User: What surface does the nanobody cover on this target, a putative NAD(P)H nitroreductase from Acanthopleuribacteraceae?
Target: MPDDLHVPGDERARLILTHLRERRSLPANRMKPDPIPEDQLLAILEAANWAPTHKFTEPWRFRIYREDGRAALAKVLAETYTATAGDAFTPKKLEKIHARLAHVPLAIALIMEPSEKCGLPEYEEILAVGCAAQNLHLAAHALGIGLIWSSPRYLDHPKLRTFLQLEGRMKCFGFLYMGYPVDCWPKSKRGPVEEKIVFVES
Starting nanobody: QVQLVESGGGLVQAGGSLRLSCAASRSNINFLEMGWYRQAPGKQRELVADISDDGNTDYADSVKGRFTIARDNAKNTAYLQMNSLKPEDTAVYYCNADGEGFFDLDLWGQGTQVTVSS

Predicted starting complex, target first:
Amino acid sequence: MPDDLHVPGDERARLILTHLRERRSLPANRMKPDPIPEDQLLAILEAANWAPTHKFTEPWRFRIYREDGRAALAKVLAETYTATAGDAFTPKKLEKIHARLAHVPLAIALIMEPSEKCGLPEYEEILAVGCAAQNLHLAAHALGIGLIWSSPRYLDHPKLRTFLQLEGRMKCFGFLYMGYPVDCWPKSKRGPVEEKIVFVES
Amino acid sequence: QVQLVESGGGLVQAGGSLRLSCAASRSNINFLEMGWYRQAPGKQRELVADISDDGNTDYADSVKGRFTIARDNAKNTAYLQMNSLKPEDTAVYYCNADGEGFFDLDLWGQGTQVTVSS
Repeated sequence: MPDDLHVPGDERARLILTHLRERRSLPANRMKPDPIPEDQLLAILEAANWAPTHKFTEPWRFRIYREDGRAALAKVLAETYTATAGDAFTPKKLEKIHARLAHVPLAIALIMEPSEKCGLPEYEEILAVGCAAQNLHLAAHALGIGLIWSSPRYLDHPKLRTFLQLEGRMKCFGFLYMGYPVDCWPKSKRGPVEEKIVFVES
Repeated sequence: QVQLVESGGGLVQAGGSLRLSCAASRSNINFLEMGWYRQAPGKQRELVADISDDGNTDYADSVKGRFTIARDNAKNTAYLQMNSLKPEDTAVYYCNADGEGFFDLDLWGQGTQVTVSS
């Protein structure tokens, strides 16, 4: 454990920093089909709801697809893929859409409903939804639940917008597929953070 | 941005062999499904072979026993070894990288022509 290199401050800080380092996306094909208990799902969504927002707009919305609702989502995604793929259409990729939704126990459409009354730039509402999604992922991982955020290029297609009941400036930023892992979490690495920093001291 | 570059196509006599390569730039393929598809004029693009991120392979029935897909993650490259080629194998061959994530990665190369003469 790398914590031997530093004077421990707060036990909470050490646990949180470790969790941030260890969180991983989990591909859908590495998820068990077992249902996620409702109390765990609600705890994860509560964590998302504590994301910060400018002017308290709280623009995140969640549509939960589970059980037979997954087939309805798969149908509209398959139809939208078929309508948009052009010459790149393949039956194999169509099969993958159905197989994924038949397999994963839970999909969440991540939706932004921007405030109409606060006059915020759209990018601030987008960032707030991103913060909510990250909180959601961290909470899922803490509960041992795998998650992958998938955002097809056709998210703005009218067929999908109608299915998701998006009106006006509402946007879907993709689907969070969730399920318990069948085995180990994937490994990952990052390049040095020092290469991403500029200090301005004069 | 990620690009896929195919190489290794060309003209070959029936019974011959070719090895196609697909190199990915500016990204690694470690968590991607890599695949080879082919399209003859006037036909739908069809799967030839794919290989999952953990090494599981799938082949079209028409190429089983003759073609082998492989990946070298250290070189960011996928390969298709094509043996015992037939005139029916004539097509443009496309590399595909597929994965889950932001903007669901579904990248195609520009294609490489394989022509098998009788």

Reply: It covers a helix bearing Lys92, Lys93, Lys96 and Arg100, the loop before it, a strand running from Ile148 into the Ser151 loop, and a loop carrying Arg30. All structures and binding effects here are computed, not measured. Nanobody numbering is sequential, and each step changes the parent, the best design so far.

User: What do D58P in CDR2 and G101N in CDR3 do together?

Reply: Predicted binding is greatly reduced. In the parent, binder Asp58 forms a salt bridge with target Lys92, and Gly101 makes a backbone hydrogen bond with target Ser151. The variant has no reliable pose, and either change could be responsible.

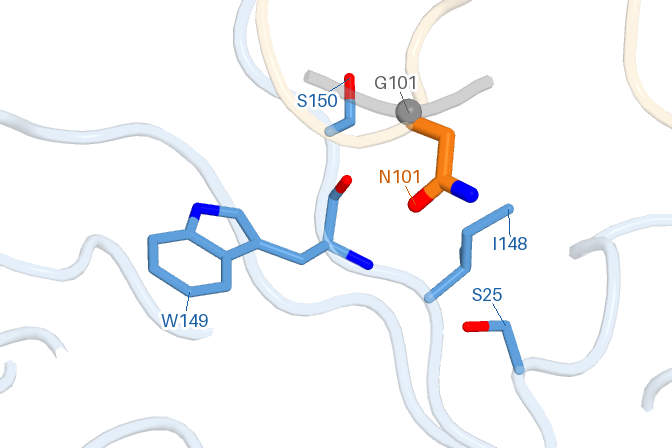
G101N near target Ile148, Trp149 and Ser150, with the old side chain gray, the new one orange and target residues blue. Here and below, any dashes link polar atoms that lie close in one sampled model; the text counts only contacts that most of the models share.

User: And G101T alone?

Reply: Predicted binding is essentially unchanged, so the parent stays. Threonine loses the backbone bond and only grazes target Trp149, while binder Asp50 gains a salt bridge to target Lys92, perhaps compensating.

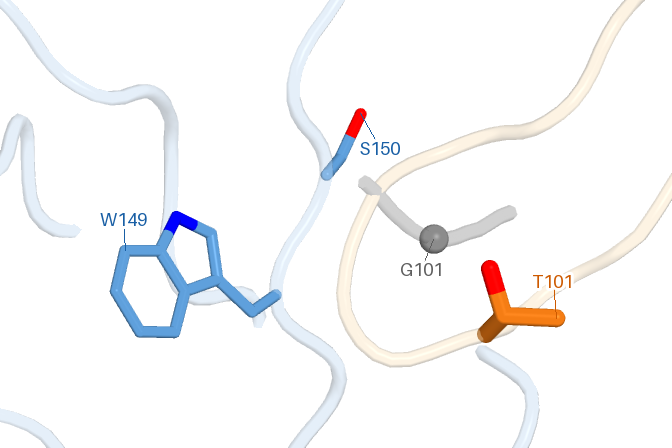
G101T beside target Trp149 and Ser150.

User: What about D106E, in CDR3?

Reply: It is predicted to weaken binding. Binder Asp106 rests against target Lys93 and pairs with its charge. Glutamate yields no dependable pose despite being acidic too, so length may matter.

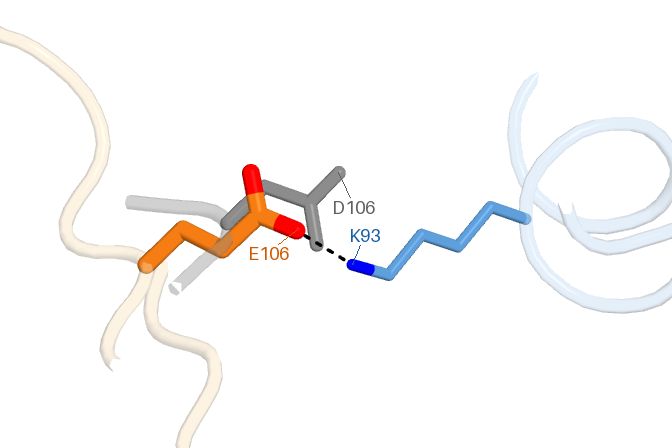
D106E beside target Lys93.

User: What happens with D54S, in CDR2?

Reply: Predicted binding holds about level. Binder Asp54 only brushes target Arg30, and serine makes no lasting contact, so there seems little to lose.

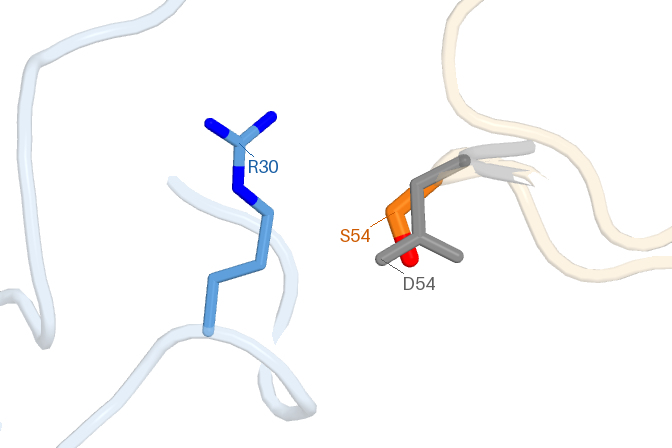
D54S near target Arg30.

User: And N96V, at the base of CDR3?

Reply: The nanobody is less likely to bind, by the model. Binder Asn96 hydrogen-bonds to target Lys93, which valine's side chain cannot do. That may be the cause, though the variant's pose is uncertain.

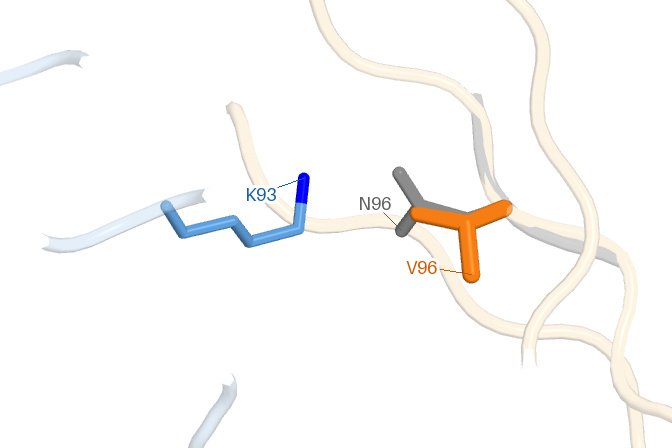
N96V laid onto the parent's pose, beside target Lys93.

User: How does F102E, in CDR3, fare?

Reply: Predicted binding is sharply reduced. Binder Phe102 lies against target Trp149, and no convincing pose emerges with glutamate. A charge probably suits this nonpolar contact poorly.

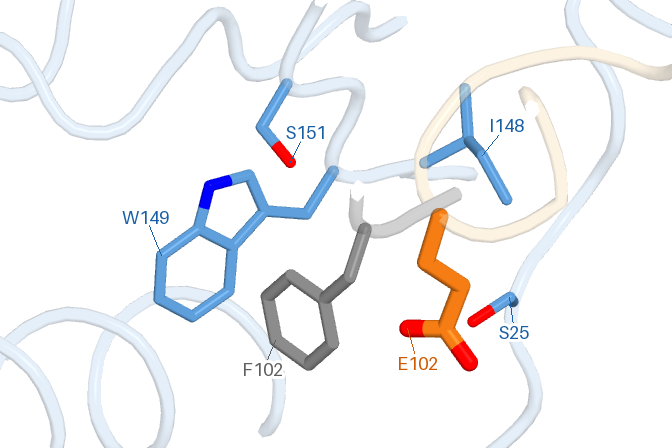
F102E laid onto the parent's pose, near target Ile148, Trp149 and Ser151.

User: What does D98E do in the same loop?

Reply: Predicted binding is improved, and this becomes the parent. Both acids bridge target Lys93 and Lys96, but glutamate's extra reach may allow better geometry. Elsewhere, binder Asp54 gains a salt bridge to target Arg30, while binder Gln44 loses contact with target Pro91.

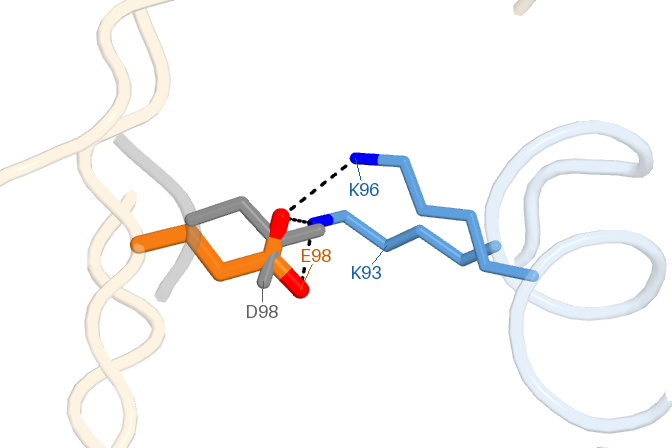
D98E beside target Lys93 and Lys96.

User: What about N96Q with F103S, both in CDR3?

Reply: The pair is predicted to weaken binding greatly. The parent's Asn96 bonds to target Lys93, while its Phe103 just skims target Ser151. With no trustworthy pose and both changed at once, the cause stays open.

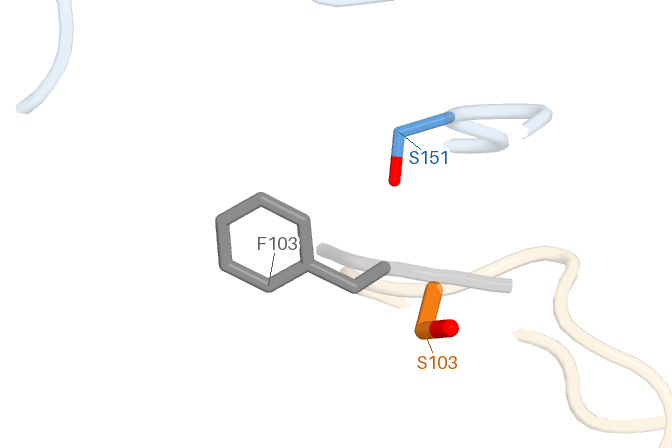
F103S near target Ser151.

User: And E98I?

Reply: By the model, the nanobody is far less likely to bind, and no clear pose forms. Isoleucine cannot pair with target Lys93 and Lys96 as aspartate and glutamate do, suggesting that this position needs negative charge.

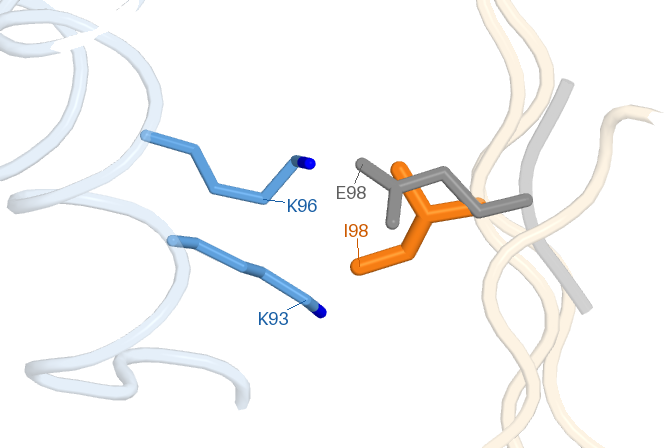
E98I beside target Lys93 and Lys96.

User: What comes of D54N?

Reply: Predicted binding is about the same, and the parent is kept. The salt bridge from binder Asp54 to target Arg30 gives way to a faint touch, so that bridge appears to contribute little.

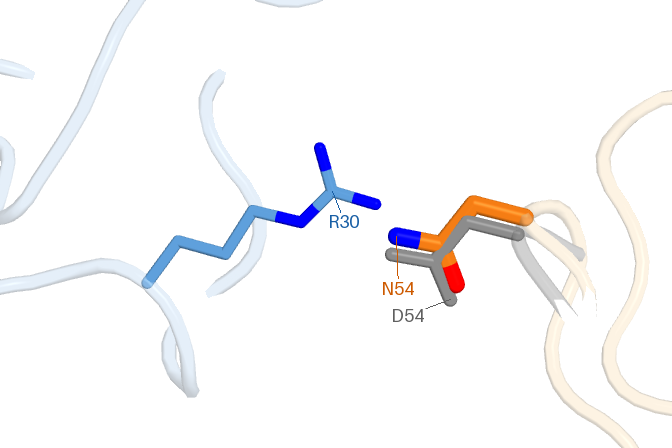
D54N near target Arg30.

User: How about S52N in CDR2 with E100L in CDR3?

Reply: Together they are predicted to strengthen binding, and both carry forward. Binder Ser52 has no persistent contact, and asparagine merely grazes target Asn29. Binder Glu100 touches target Ile148 and forms a salt bridge with target Arg100. Leucine gives up that bridge but nestles against both residues, plus target Ser150 and Tyr177.

Among other shifts, binder Asp50 pairs with target Lys96, and binder Arg45 trades packing against target Thr90 for a backbone hydrogen bond. Leucine's broader nonpolar fit is a plausible explanation, but neither change is tested alone.

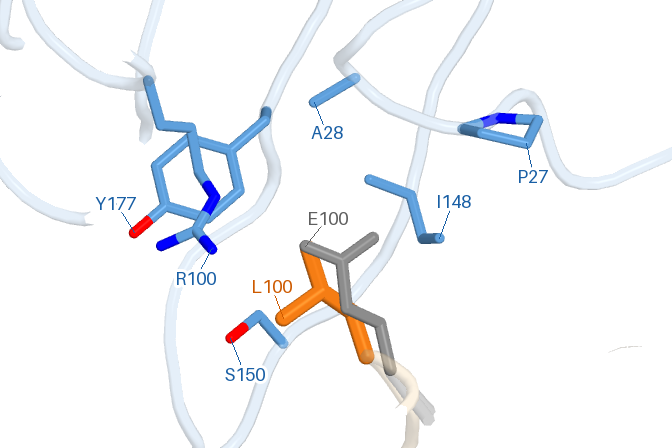
E100L among target Arg100, Ile148, Ser150 and Tyr177.

User: What does D54Y do?

Reply: It leaves predicted binding roughly unchanged and is not adopted. Binder Asp54 hardly reaches target Arg30 in this parent, whereas tyrosine leans on Arg30 and hydrogen-bonds to target Asp183. Extra contacts at this position bring no evident benefit.

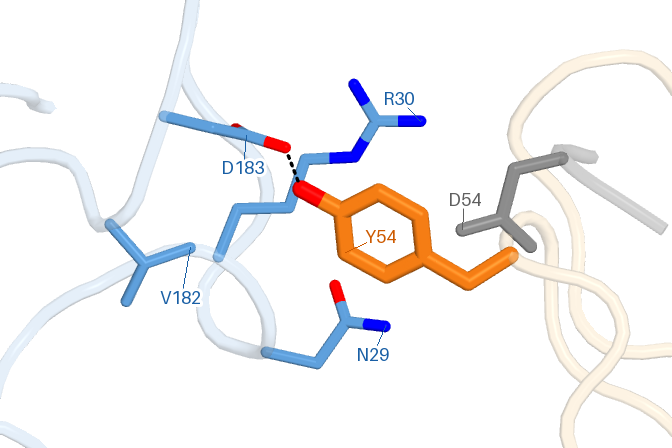
D54Y near target Arg30 and Asp183.

User: And L100E with D104E, both in CDR3?

Reply: Predicted binding is reduced. Both glutamates form salt bridges with target Arg100, but binder position 100 loses its packing against target Ser150 and Tyr177. Binder position 104 keeps its hydrogen bond to Ser150 yet loses those to the target's Ser151 backbone. The bridge from binder Asp50 to target Lys96 also goes. The new charge pairs apparently fail to repay these losses, though the blame cannot be divided.

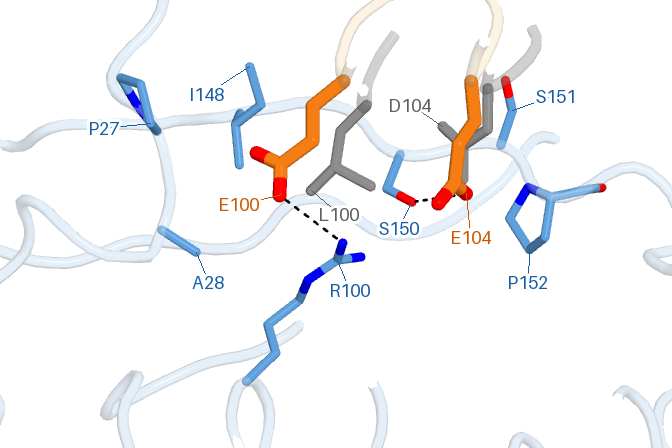
L100E and D104E near target Arg100, Ile148, Ser150 and Ser151.

User: What happens with F103P?

Reply: The nanobody is more likely to bind, by the model, making this the new parent. Binder Phe103 scarcely meets target Ser151, while proline sits against target Arg153. Proline restricts the backbone and may steady CDR3, even though binder Phe102 loses a backbone hydrogen bond to Ser151.

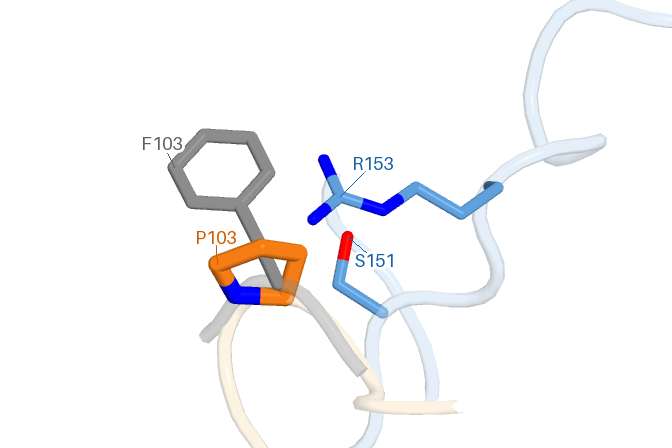
F103P near target Ser151 and Arg153.

User: And D104N?

Reply: This is predicted to weaken binding. Like binder Asp104, asparagine hydrogen-bonds to target Ser150 and the Ser151 backbone and touches Pro152, so the contacts do not explain the result. Negative charge may help near this basic surface.

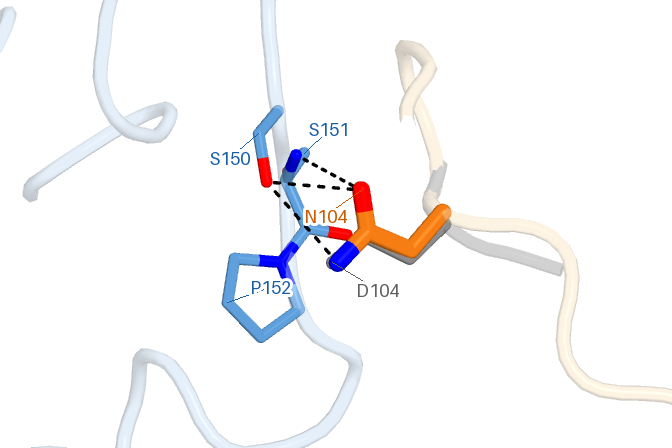
D104N beside target Ser150, Ser151 and Pro152.

User: What about F102I?

Reply: Predicted binding barely moves, so phenylalanine stays. Both residues lie against target Trp149 and Ser151, although binder Tyr37 loses contact with target Lys92. Given the glutamate result, nonpolar bulk seems to matter more than an aromatic ring.

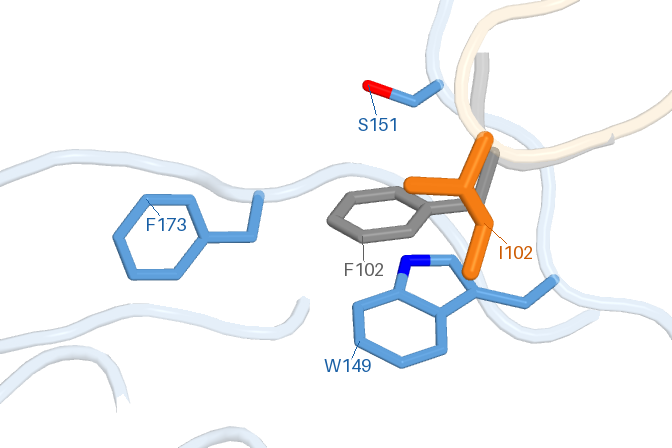
F102I near target Trp149, Ser151 and Phe173.

User: How do D58Y and L100D fare together?

Reply: Predicted binding is greatly reduced. Binder Tyr58 loses the salt bridge to target Lys92 and finds no stable replacement. Binder Asp100 pairs with target Arg100 and hydrogen-bonds to Ser150, but loses leucine's contact with Tyr177. Framework residues Gln44 and Arg45 also lose contacts with the target's Ala88 to Thr90 loop. Either change, or both, could account for the drop.

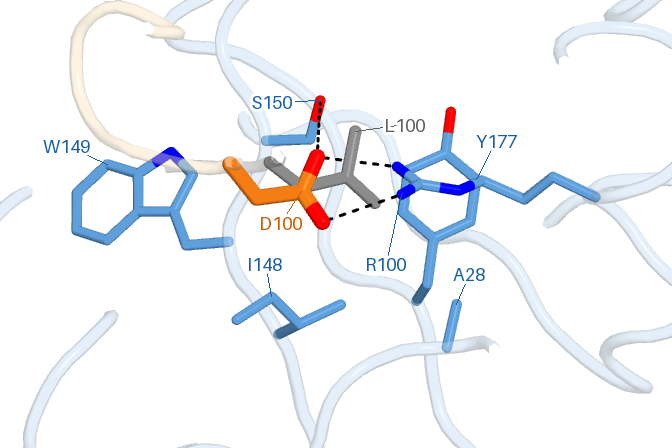
L100D among target Arg100, Ile148, Ser150 and Tyr177.

User: Which design is best overall?

Reply: The one carrying S52N, D98E, E100L and F103P. Its predicted binding is greatly improved over the start, and its interface is modelled with confidence.
Final nanobody: QVQLVESGGGLVQAGGSLRLSCAASRSNINFLEMGWYRQAPGKQRELVADINDDGNTDYADSVKGRFTIARDNAKNTAYLQMNSLKPEDTAVYYCNAEGLGFPDLDLWGQGTQVTVSS

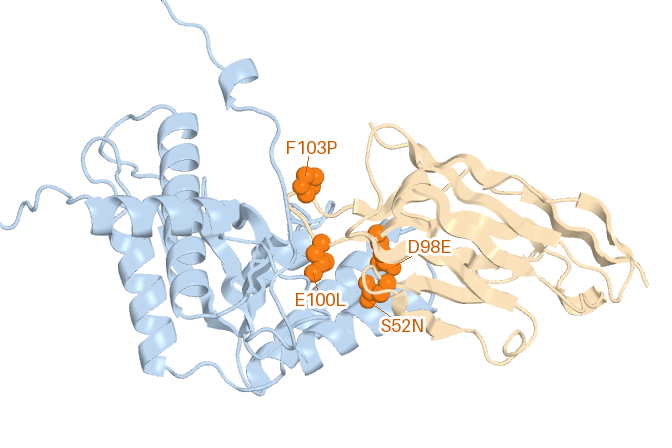
The final complex, with the target pale blue, the binder pale orange and side chains that differ from the start as orange spheres.

User: What does this target want from a binder?

Reply: The predictions favor acids facing the target's helix lysines. At binder position 98, glutamate does best against Lys93 and Lys96, while aspartate is preferred at 106. Binder Asn96 adds a hydrogen bond to Lys93. Binder Glu33 and Asp50 also pair with target Lys96, and Asp58 with Lys92, though none is tested alone.

Along the target's strand and the loop after it, the predictions favor a nonpolar residue at binder position 102 against Trp149, proline at 103 against Arg153, and aspartate at 104 bonding to Ser150 and Ser151. Leucine at binder position 100 looks preferable to an acid, although that evidence comes from paired changes. Position 54 tolerates every replacement tried, and 101 accepts threonine.

By the model, the things to avoid are nonpolar replacements at binder positions 96 and 98, an acid at 102, a longer acid at 106, and a neutral amide at 104.